# Antibody side chains against a charged strand surface of a Sharpea DUF1934 protein

The site on this DUF1934 domain-containing protein from Sharpea poses a mixed chemical problem. Its strands display lysine, arginine and glutamate beside hydrophobic side chains, and adjoining loop residues add an aspartate and a histidine. A binder must cover nonpolar surface while finding partners for the polar groups it takes out of water.

Target sequence: MNKKYIYKSVINHGSFKESVSYEEKGKYHYDQGNHVVKFVSNGEKFEISYNDHHVSLKHGQSNLFLSTFEEIENDYVTQYGVMHLTTRVLKLESAENKLSLIYELVVQGEVVSTVYIMLRGQELSDEA

Starting antibody Fv: VH: EVQLQQSGAELVRPGALVKLSCKASGFNFTNLQIHWVKQRPEQGLELIGWIEIYNGKTIYDPKFQDKASITADTSSNTAYLQLSSLTSEDTAVYYCARLSLISESYWGQGTTLTVSS VL: DIKMTQSPSSMSASLGESVTITCKASRDIYLYLSWYQQKPWKSPKTLIYYTNYLNDGVPSRFSGSGSGQDYSLTISSLESDDTATYYCLQSGSTLDTFGSGTKLELK

Co-folded model of the target and the binder:
């Protein structure tokens, strides 16, 4: 199922922030209890898989796993190597084609970043 | 079909303890969060705290940490607000709500608590 | 904890006018802001979520805007049914915080 997706992400590192906002055509499907949204932005593939308790954020070769039940240790691939990050979910709301997420990145017991994600699907322009 | 049903009005004396209830129905309760909100007469809305009804995990506004206790019974999908050492400052309408950033929020009908000497 | 400063606390306006209510957060809340309408003796109702998304059934004369710490609700072409108290709510941290409210009355 094809929709236009608005994806907003802010990573707050304390002393500075990084933000992105993408608006792309994407595909939706539901697979084994997960909402799955796929889109491409600037040549990079994004795949966001989520339900009420778990989120998988994939782009390029990088993948982050998040859970409301526990902190998750992740081996996160960057252009500078593999980072060992722990994710801690603060808030998660999910629905078909919608995700609101706030999580922390934790390194050696210290919160190094807070990440804010909003994903929304909307109908492509058509005659209703 | 989604509903938050609150317990009836309470009239109590200072120093007493009261337990208010909020029954959720029509929700997908695997990740249901219930917020408790206080509104004193002719005053604004104040968040007391919230609970993940499914697992009992709570967050409180520090202002209410020594006044309020939020619990849940997952078998009945019911959240509870217990208020202790009641004073006239606790006279208010208490709402339960499921507040949302991605869709409509749902509110209970409110429970009036009157603390009268 | 995030402090919300809502203004004005009350206002009067005429039918057909436009009004703007503001909320300022003590830190960036990353568009995690909602607006609620409450009429006397009623539970609040959602007007807007995530800064500018209009809830189903809410008239298009309501609009939201803002970013960072500064957010506003605009009601254009006021109608008598708009007499109510309006609250913002930030959800940019684990503890949500309401603004103090704005009582709107028609002259």
């Amino acid at each position: 199922m094809n929709k236009k997706y608005i994806y907003k992400s802010v990573i707050n590192h304390g002393s500075f922030k990084e933000s992105v906002s993408y608006e792309e055509k994407g595909k939706y499907h539901y697979d084994q209890g997960n909402h799955v949204v796929k889109f491409v932005s600037n040549g990079e593939k994004f795949e966001i898989s989520y339900n009420d308790h778990h989120v998988s954020l994939k782009h390029g070769q990088s993948n982050l796993f998040l859970s409301t039940f526990e902190e998750i240790e992740n081996d996160y691939v960057t252009q500078y190597g593999v980072m060992h990050l722990t994710t801690r979910v603060l808030k998660l709301e999910s629905a078909e084609n919608k995700l609101s997420l706030i999580y922390e990145l934790v390194v050696q017991g210290e919160v190094v970043s807070t990440v804010y994600i909003m994903l929304r699907g909307q109908e492509l322009s058509d005659e209703a | 079909e989604v509903q938050l049903q609150q317990s009836g009005a309470e009239l109590v004396r200072p120093g007493a303890l009261v337990k208010l209830s909020c029954k959720a129905s029509g929700f997908n309760f695997t990740n249901l969060q219930i917020h408790w909100v206080k509104q004193r007469p002719e005053q604004g809305l104040e968040l007391i705290g919230w609970i993940e009804i499914y697992n009992g995990k709570t967050i409180y506004d520090p202002k209410f940490q020594d006044k309020a206790s939020i619990t849940a019974d997952t078998s009945s999908n019911t959240a509870y607000l217990q208020l202790s050492s009641l004073t006239s400052e606790d006279t208010a309408v208490y709402y339960c709500a499921r507040l949302s950033l991605i869709s409509e929020s749902y509110w209970g009908q409110g429970t009036t608590l009157t603390v009268s000497s | 904890d995030i402090k919300m400063t809502q203004s004005p606390s009350s206002m009067s306006a005429s039918l057909g006018e436009s009004v703007t209510i503001t909320c300022k957060a003590s830190r960036d809340i990353y568009l995690y802001l909602s607006w609620y309408q409450q009429k006397p003796w009623k539970s609040p109702k959602t007007l807007i979520y995530y800064t500018n998304y209009l809830n189903d059934g809410v008239p298009s004369r309501f609009s939201g805007s803002g970013s960072g710490q500064d957010y506003s609700l605009t009601i254009s072409s006021l109608e008598s049914d708009d007499t109510a108290t309006y609250y913002c709510l930030q959800s940019g941290s684990t503890l949500d915080t309401f603004g103090s409210g704005t009582k709107l009355e028609l002259k």

All structures here are models, and every effect on binding is a computed estimate that no experiment has tested. Binder residues are marked HC (heavy chain) or LC (light chain), numbered sequentially along each chain. Each variant is built on the running best, initially the starting Fv, and compared with it.

## CDR-L3 and its surroundings

The HC L99->V/LC S91->D variant is predicted to underperform the running best by a wide margin. Originally, HC L99 in CDR-H3 only grazes target E93, and LC S91 in CDR-L3 makes a backbone hydrogen bond to target K91. The variant has no reliable pose, so neither mutation can be singled out. An aspartate near a lysine looks attractive, but a backbone contact does not imply that the side chain can reach that charge.

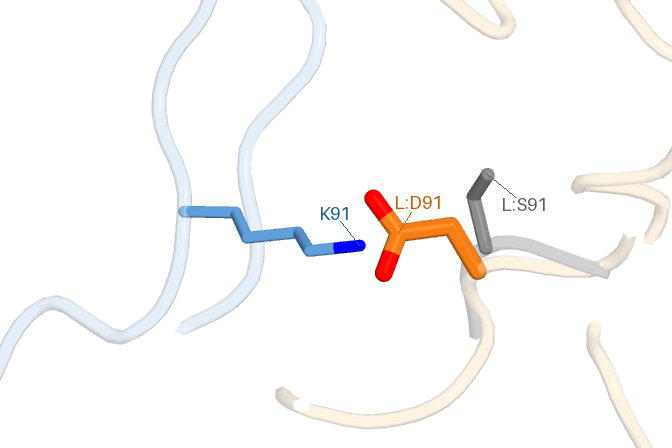
LC S91->D near target K91, with the variant laid onto the earlier pose, the old side chain in gray, the new in orange and target residues in blue. Dashes in these pictures mark polar contacts in a single prediction; the discussion ignores those that don't recur across predictions.

Following LC S91->I/G92->Y, the target is expected to be bound far worse than by the running best. LC G92 lies at the fringe of target I102 and Y116, next to the backbone bond from LC S91 to target K91. Again no dependable pose emerges. Adding a branched side chain and an aromatic ring together may crowd or reshape CDR-L3.

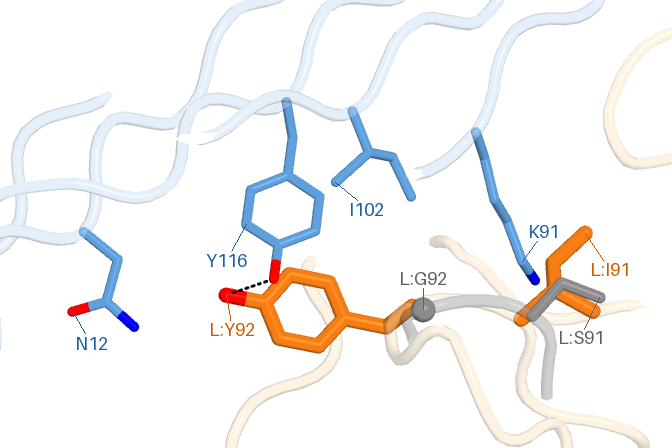
LC G92->Y/S91->I with target N12, K91, I102 and Y116.

By prediction, HC N28->S/LC R27->V/LC D96->E is a winner for binding. HC S28 gives up a hydrogen bond to target D52, and LC V27 loses a marginal contact with target Y116. LC E96 keeps the salt bridge to target K91, perhaps more comfortably with its longer reach. Elsewhere, HC N31 gains a bond to the backbone of target L92, and HC L101 packs against target M118. The credit cannot be divided, and all three mutations are carried forward.

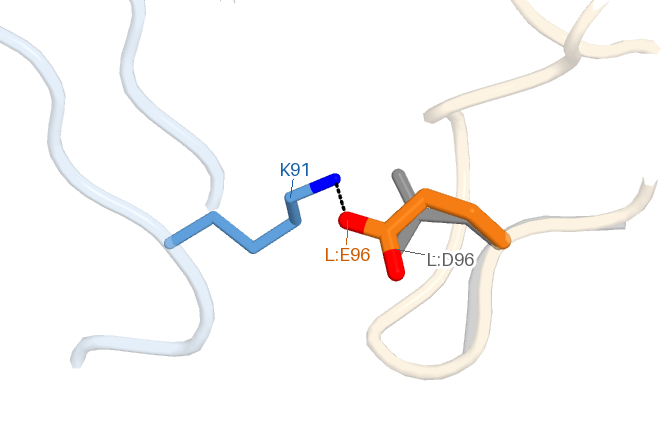
LC D96->E beside target K91.

## CDR-L1 and the other loops across the strands

With HC S100->Y/LC Y30->T present, the binder's modeled hold on the target loosens sharply. In CDR-H3, HC Y100 rests against target E93 where serine formed a hydrogen bond, and the salt bridge from HC R98 to that glutamate disappears. In CDR-L1, LC T30 still contacts target V10 and Y116 but loses the tyrosine's packing on target K17 and its bond to target N12. Threonine retains a hydroxyl but probably lacks the reach.

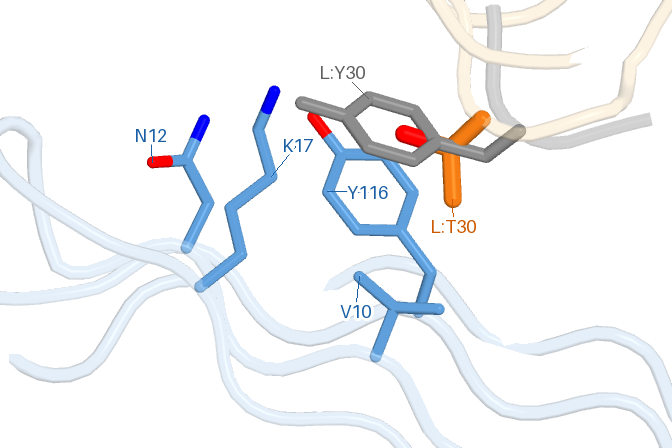
LC Y30->T with target V10, N12, K17 and Y116.

For this binder, HC F29->W/LC Y53->R is predicted to hinder binding severely. HC F29 in CDR-H1 scarcely meets target D52, while LC Y53 in CDR-L2 packs against target R120. No trustworthy pose is obtained. Replacing a ring beside arginine with another arginine could introduce repulsion, although the larger tryptophan might also disturb CDR-H1.

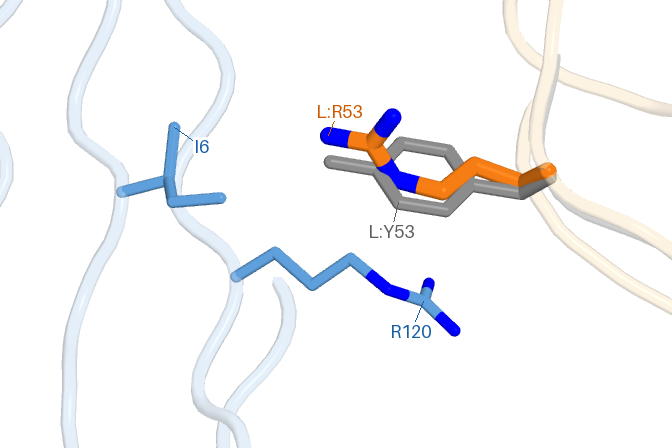
LC Y53->R near target I6 and R120, with the variant laid onto the earlier pose.

Under the HC F29->E/L101->M variant, the computed interaction with the target is favored. HC E29 remains peripheral to target D52. HC M101 keeps the backbone bond to target E93 but loses packing on target M118. HC T30 gains a backbone bond to target H53, LC Y32 exchanges a bond to the backbone of target L101 for one to target S100, and HC Y54 leaves target H53 and F69. These mixed changes do not clearly explain the improvement. Both mutations join the running best.

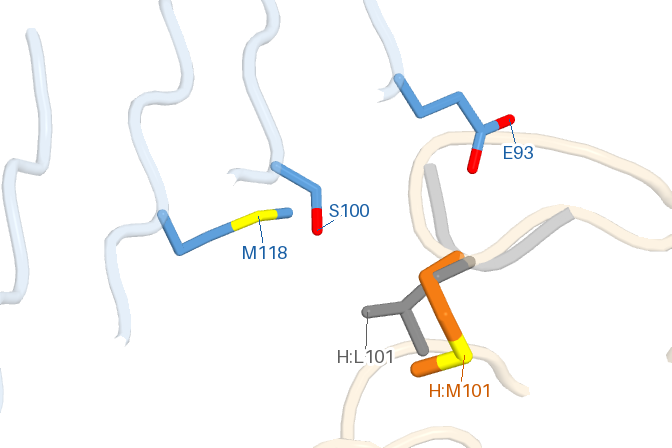
HC L101->M with target E93, S100 and M118.

The LC L31->Q/S93->D variant's predicted binding parallels the running best. LC position 31 only brushes target K8 with either residue. LC D93 retains the backbone bond to target K91 without adding a salt bridge, suggesting that its side chain matters little here. Neither mutation is kept.

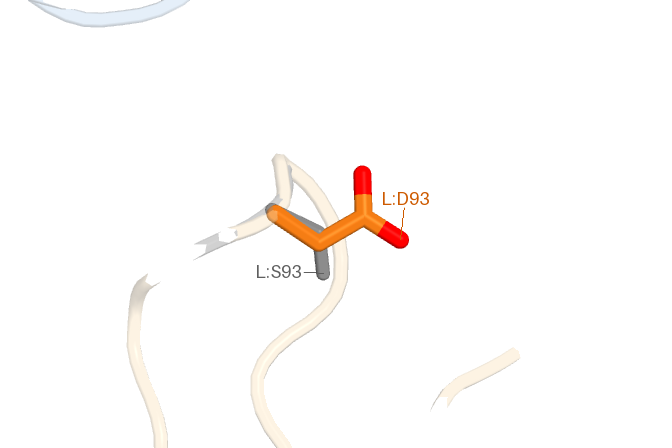
LC S93->D, with no target residue close enough to be drawn.

Following HC N31->T/LC Y30->Q, the target is expected to be bound much more weakly than by the running best. HC T31 lies against target D52 and H53 but lacks the asparagine's bonds to the backbone of target D52 and L92. LC Q30, like threonine before it, keeps target V10 and Y116 while losing N12 and K17. The repeated loss suggests that the tyrosine's ring and distal hydroxyl work together, though both variants carry a second mutation.

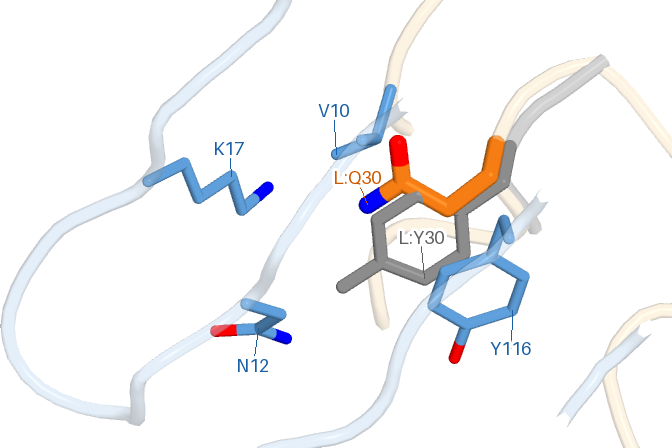
LC Y30->Q with target V10, N12, K17 and Y116.

HC M101->S/LC Y32->F is, by prediction, neutral for binding. LC F32 preserves ring packing on target I102 and Y116 but, without a hydroxyl, loses bonds to target S100 and the backbone of target I117. HC S101 keeps its backbone bond to target E93 and adds side-chain bonds to target E93 and S100. Gains and losses may cancel, and the running best stands.

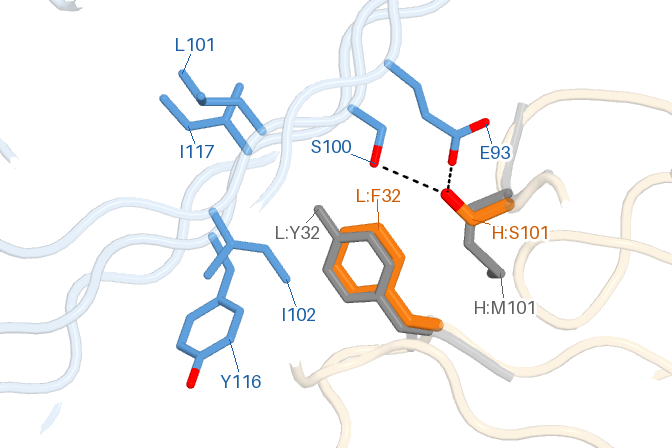
LC Y32->F/HC M101->S with target E93, S100, L101, I102, Y116 and I117.

## CDR-H1 at the target's D52–H53 loop

With HC T30->S/LC Y49->L/LC S93->F, the modeled grip on the target stays about the same. HC S30 retains a hydroxyl and still bonds to target D52 and H53. Framework residue LC Y49 only skims target K98 and R120 in the running best, so leucine sacrifices little. LC F93 keeps the backbone bond to target K91, as aspartate did. None of these is adopted.

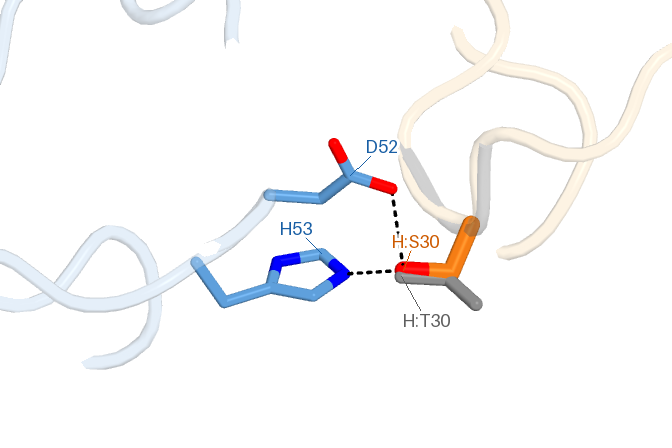
HC T30->S with target D52 and H53.

For this binder, HC T30->N/LC G92->A is predicted to be binding-neutral and is not retained. HC N30 keeps the backbone bonds to target D52 and H53 but drops the side-chain bond to H53, which therefore seems dispensable. LC A92, like glycine, hardly reaches target I102 and Y116; a methyl group apparently adds too little surface to matter.

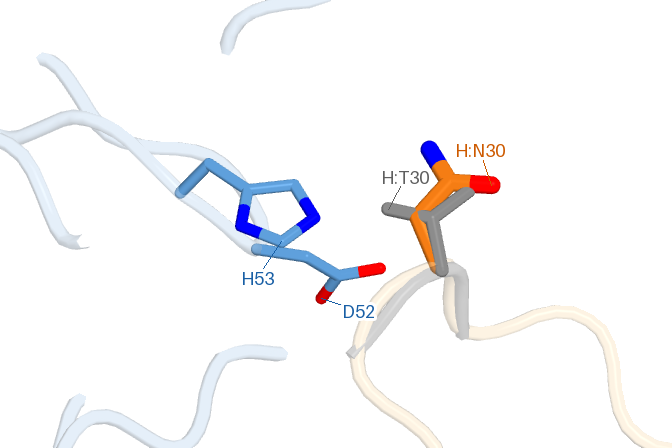
HC T30->N with target D52 and H53.

Under the HC N31->F/S100->V variant, the computed interaction is disfavored. HC F31 packs against target D52, H53 and T68 but cannot bond to the target backbone as asparagine does. HC V100 replaces the hydrogen bond to target E93 with nonpolar contact. Each position has now lost its hydrogen bonding in two unfavorable variants, suggesting that packing is a poor substitute beside these polar groups.

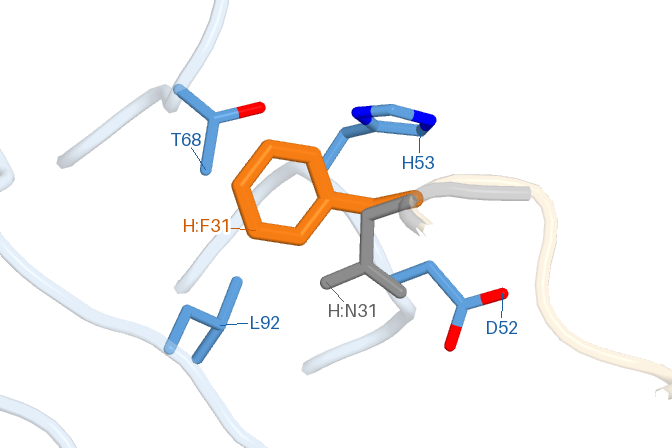
HC N31->F with target D52, H53, T68 and L92.

## CDR-L3, CDR-H3 and the flanking charges

The LC D28->Q/L31->I/S91->T variant is predicted to underperform the running best. LC Q28 in CDR-L1 loses the aspartate's salt bridge to target K17 and barely reaches that lysine. LC I31 remains marginal to target K8, and LC T91 preserves the backbone bond to target K91. The missing charge pair is the likeliest cause, although it is not tested alone.

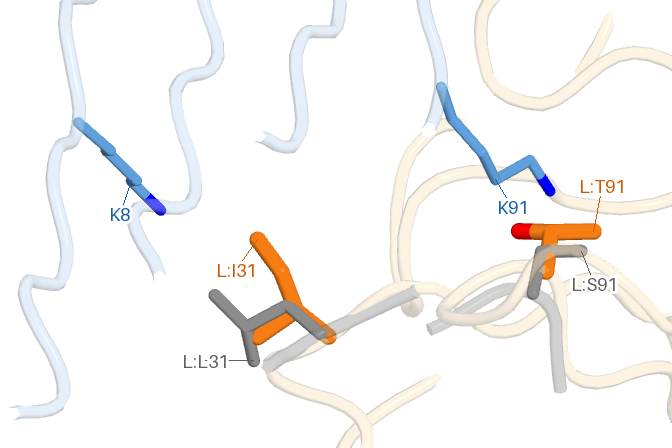
LC S91->T/L31->I with target K8 and K91.

Following LC Y49->F/S91->L, the target is expected to be bound about as well as by the running best, which stays in place. LC F49 packs against target R120, and LC L91 keeps the backbone bond to target K91. Leucine's acceptance argues that size at LC position 91 alone does not explain the earlier loss with isoleucine; branching or the accompanying LC Y92 may have mattered.

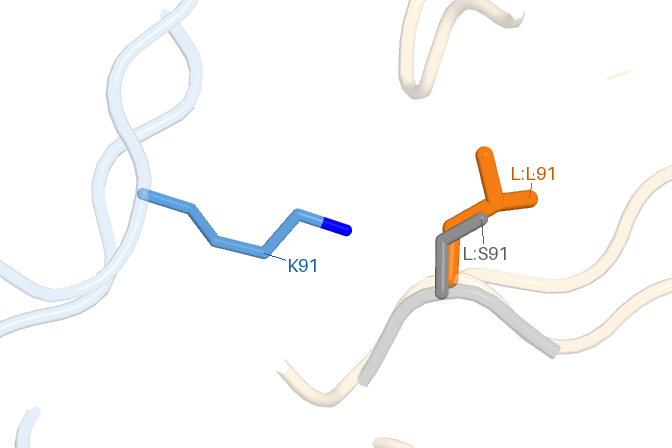
LC S91->L beside target K91.

In the models, HC M101->I/LC G92->V is a winner for binding. HC I101 keeps the backbone bond to target E93 and restores packing on target M118. LC V92 packs against target Y116, which glycine and alanine hardly reached. LC Y30 also gains a bond to target K17, and LC Y49 settles against target R120, while the HC R98 salt bridge to target E93 is lost. Compact branched side chains plausibly fill these nonpolar gaps, though their contributions cannot be separated. Both are carried forward.

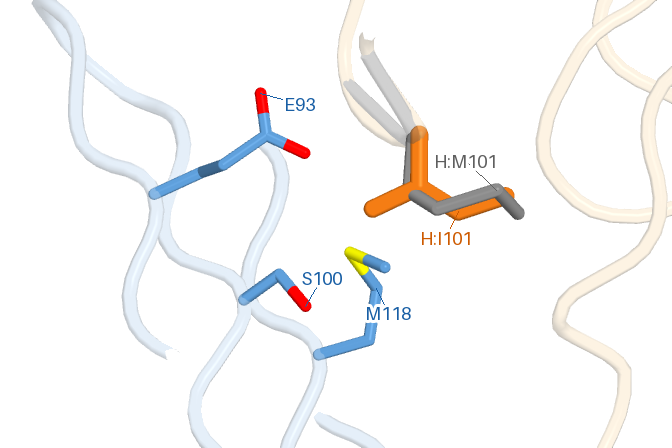
HC M101->I with target E93, S100 and M118.

With HC R98->G/HC I102->M/LC Y49->F, the binder's predicted hold loosens. HC G98 removes an already faint contact with target E93. HC M102 still packs on target E93, S100 and M118, but leaves target S94 and K98 for L99, and its backbone bond moves from target K98 to R120. LC F49 loses the tyrosine's bond to target R120, and HC I101 loses target M118. Since LC F49 was tolerated earlier, a rearranged CDR-H3 is a plausible cause.

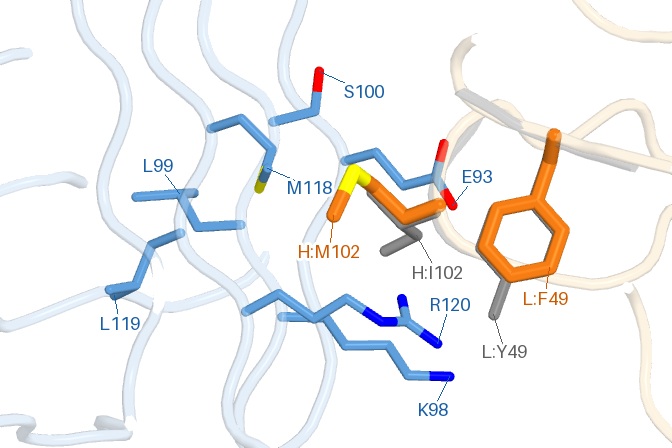
HC I102->M/LC Y49->F with target E93, K98, L99, S100, M118, L119 and R120.

For this binder, HC S103->R/LC S91->T is computed to be binding-neutral and is not kept. Where serine grazed target K98, HC R103 also skirts target E93, S94 and A95, but forms no salt bridge. LC T91 keeps its backbone bond to target K91. LC Y49 loses contact with target R120 at no evident net cost.

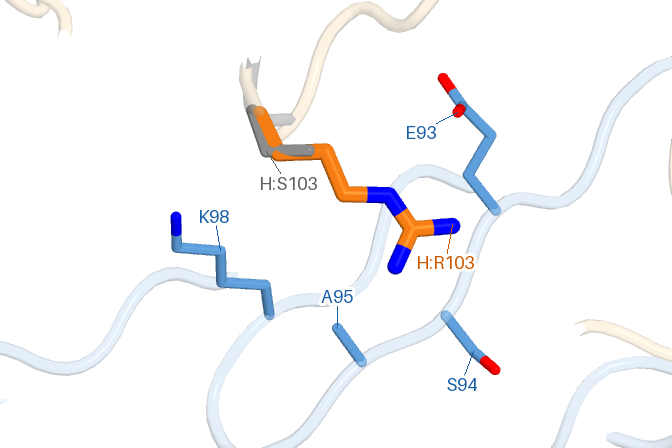
HC S103->R with target E93, S94, A95 and K98.

## The resulting interface

The best design overall carries HC N28->S/F29->E/L101->I and LC R27->V/G92->V/D96->E. It is predicted to bind far better than the starting Fv, with a confidently modeled interface.

Final Fv: VH: EVQLQQSGAELVRPGALVKLSCKASGFSETNLQIHWVKQRPEQGLELIGWIEIYNGKTIYDPKFQDKASITADTSSNTAYLQLSSLTSEDTAVYYCARLSIISESYWGQGTTLTVSS VL: DIKMTQSPSSMSASLGESVTITCKASVDIYLYLSWYQQKPWKSPKTLIYYTNYLNDGVPSRFSGSGSGQDYSLTISSLESDDTATYYCLQSVSTLETFGSGTKLELK

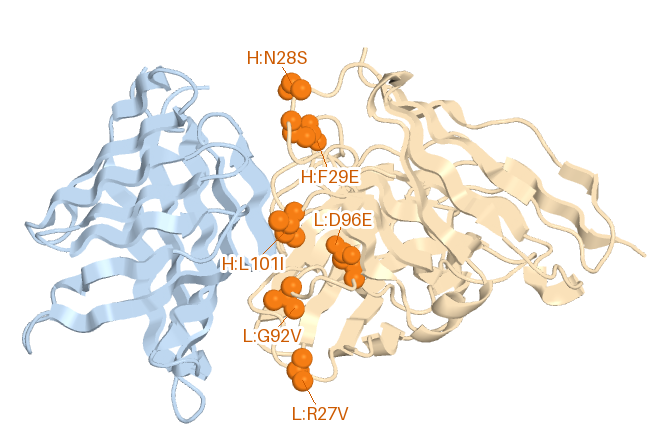
The final complex, with the target in pale blue, the binder in pale orange and side chains that differ from the start as orange spheres.

The predictions favor a nonpolar center with well-placed polar partners around it, although every variant combines mutations, so individual roles remain inferences. In the center, they favor isoleucine at HC 101 and 102 against target M118, valine at LC 92 against target Y116, and an aromatic ring at LC 32 against target I102. Tyrosine suits LC 30, where it spans target V10, N12, K17 and Y116, and LC Y53 supplies a ring beside target R120.

Among polar contacts, the models favor acids at LC 28 and 96 for target K17 and K91, asparagine at HC 31 for the backbone of target D52 and L92, and serine at HC 100 for target E93. HC 30 and LC 93 keep their backbone bonds with varied side chains and appear more permissive.

The predictions argue against removing the LC 30 ring, neutralizing LC 28, or trading the hydrogen bonds at HC 31 and 100 for packing. Aspartate at LC 91, isoleucine there paired with tyrosine at LC 92, and arginine at LC 53 paired with tryptophan at HC 29 also warrant caution, since each appears in a variant with no reliable pose.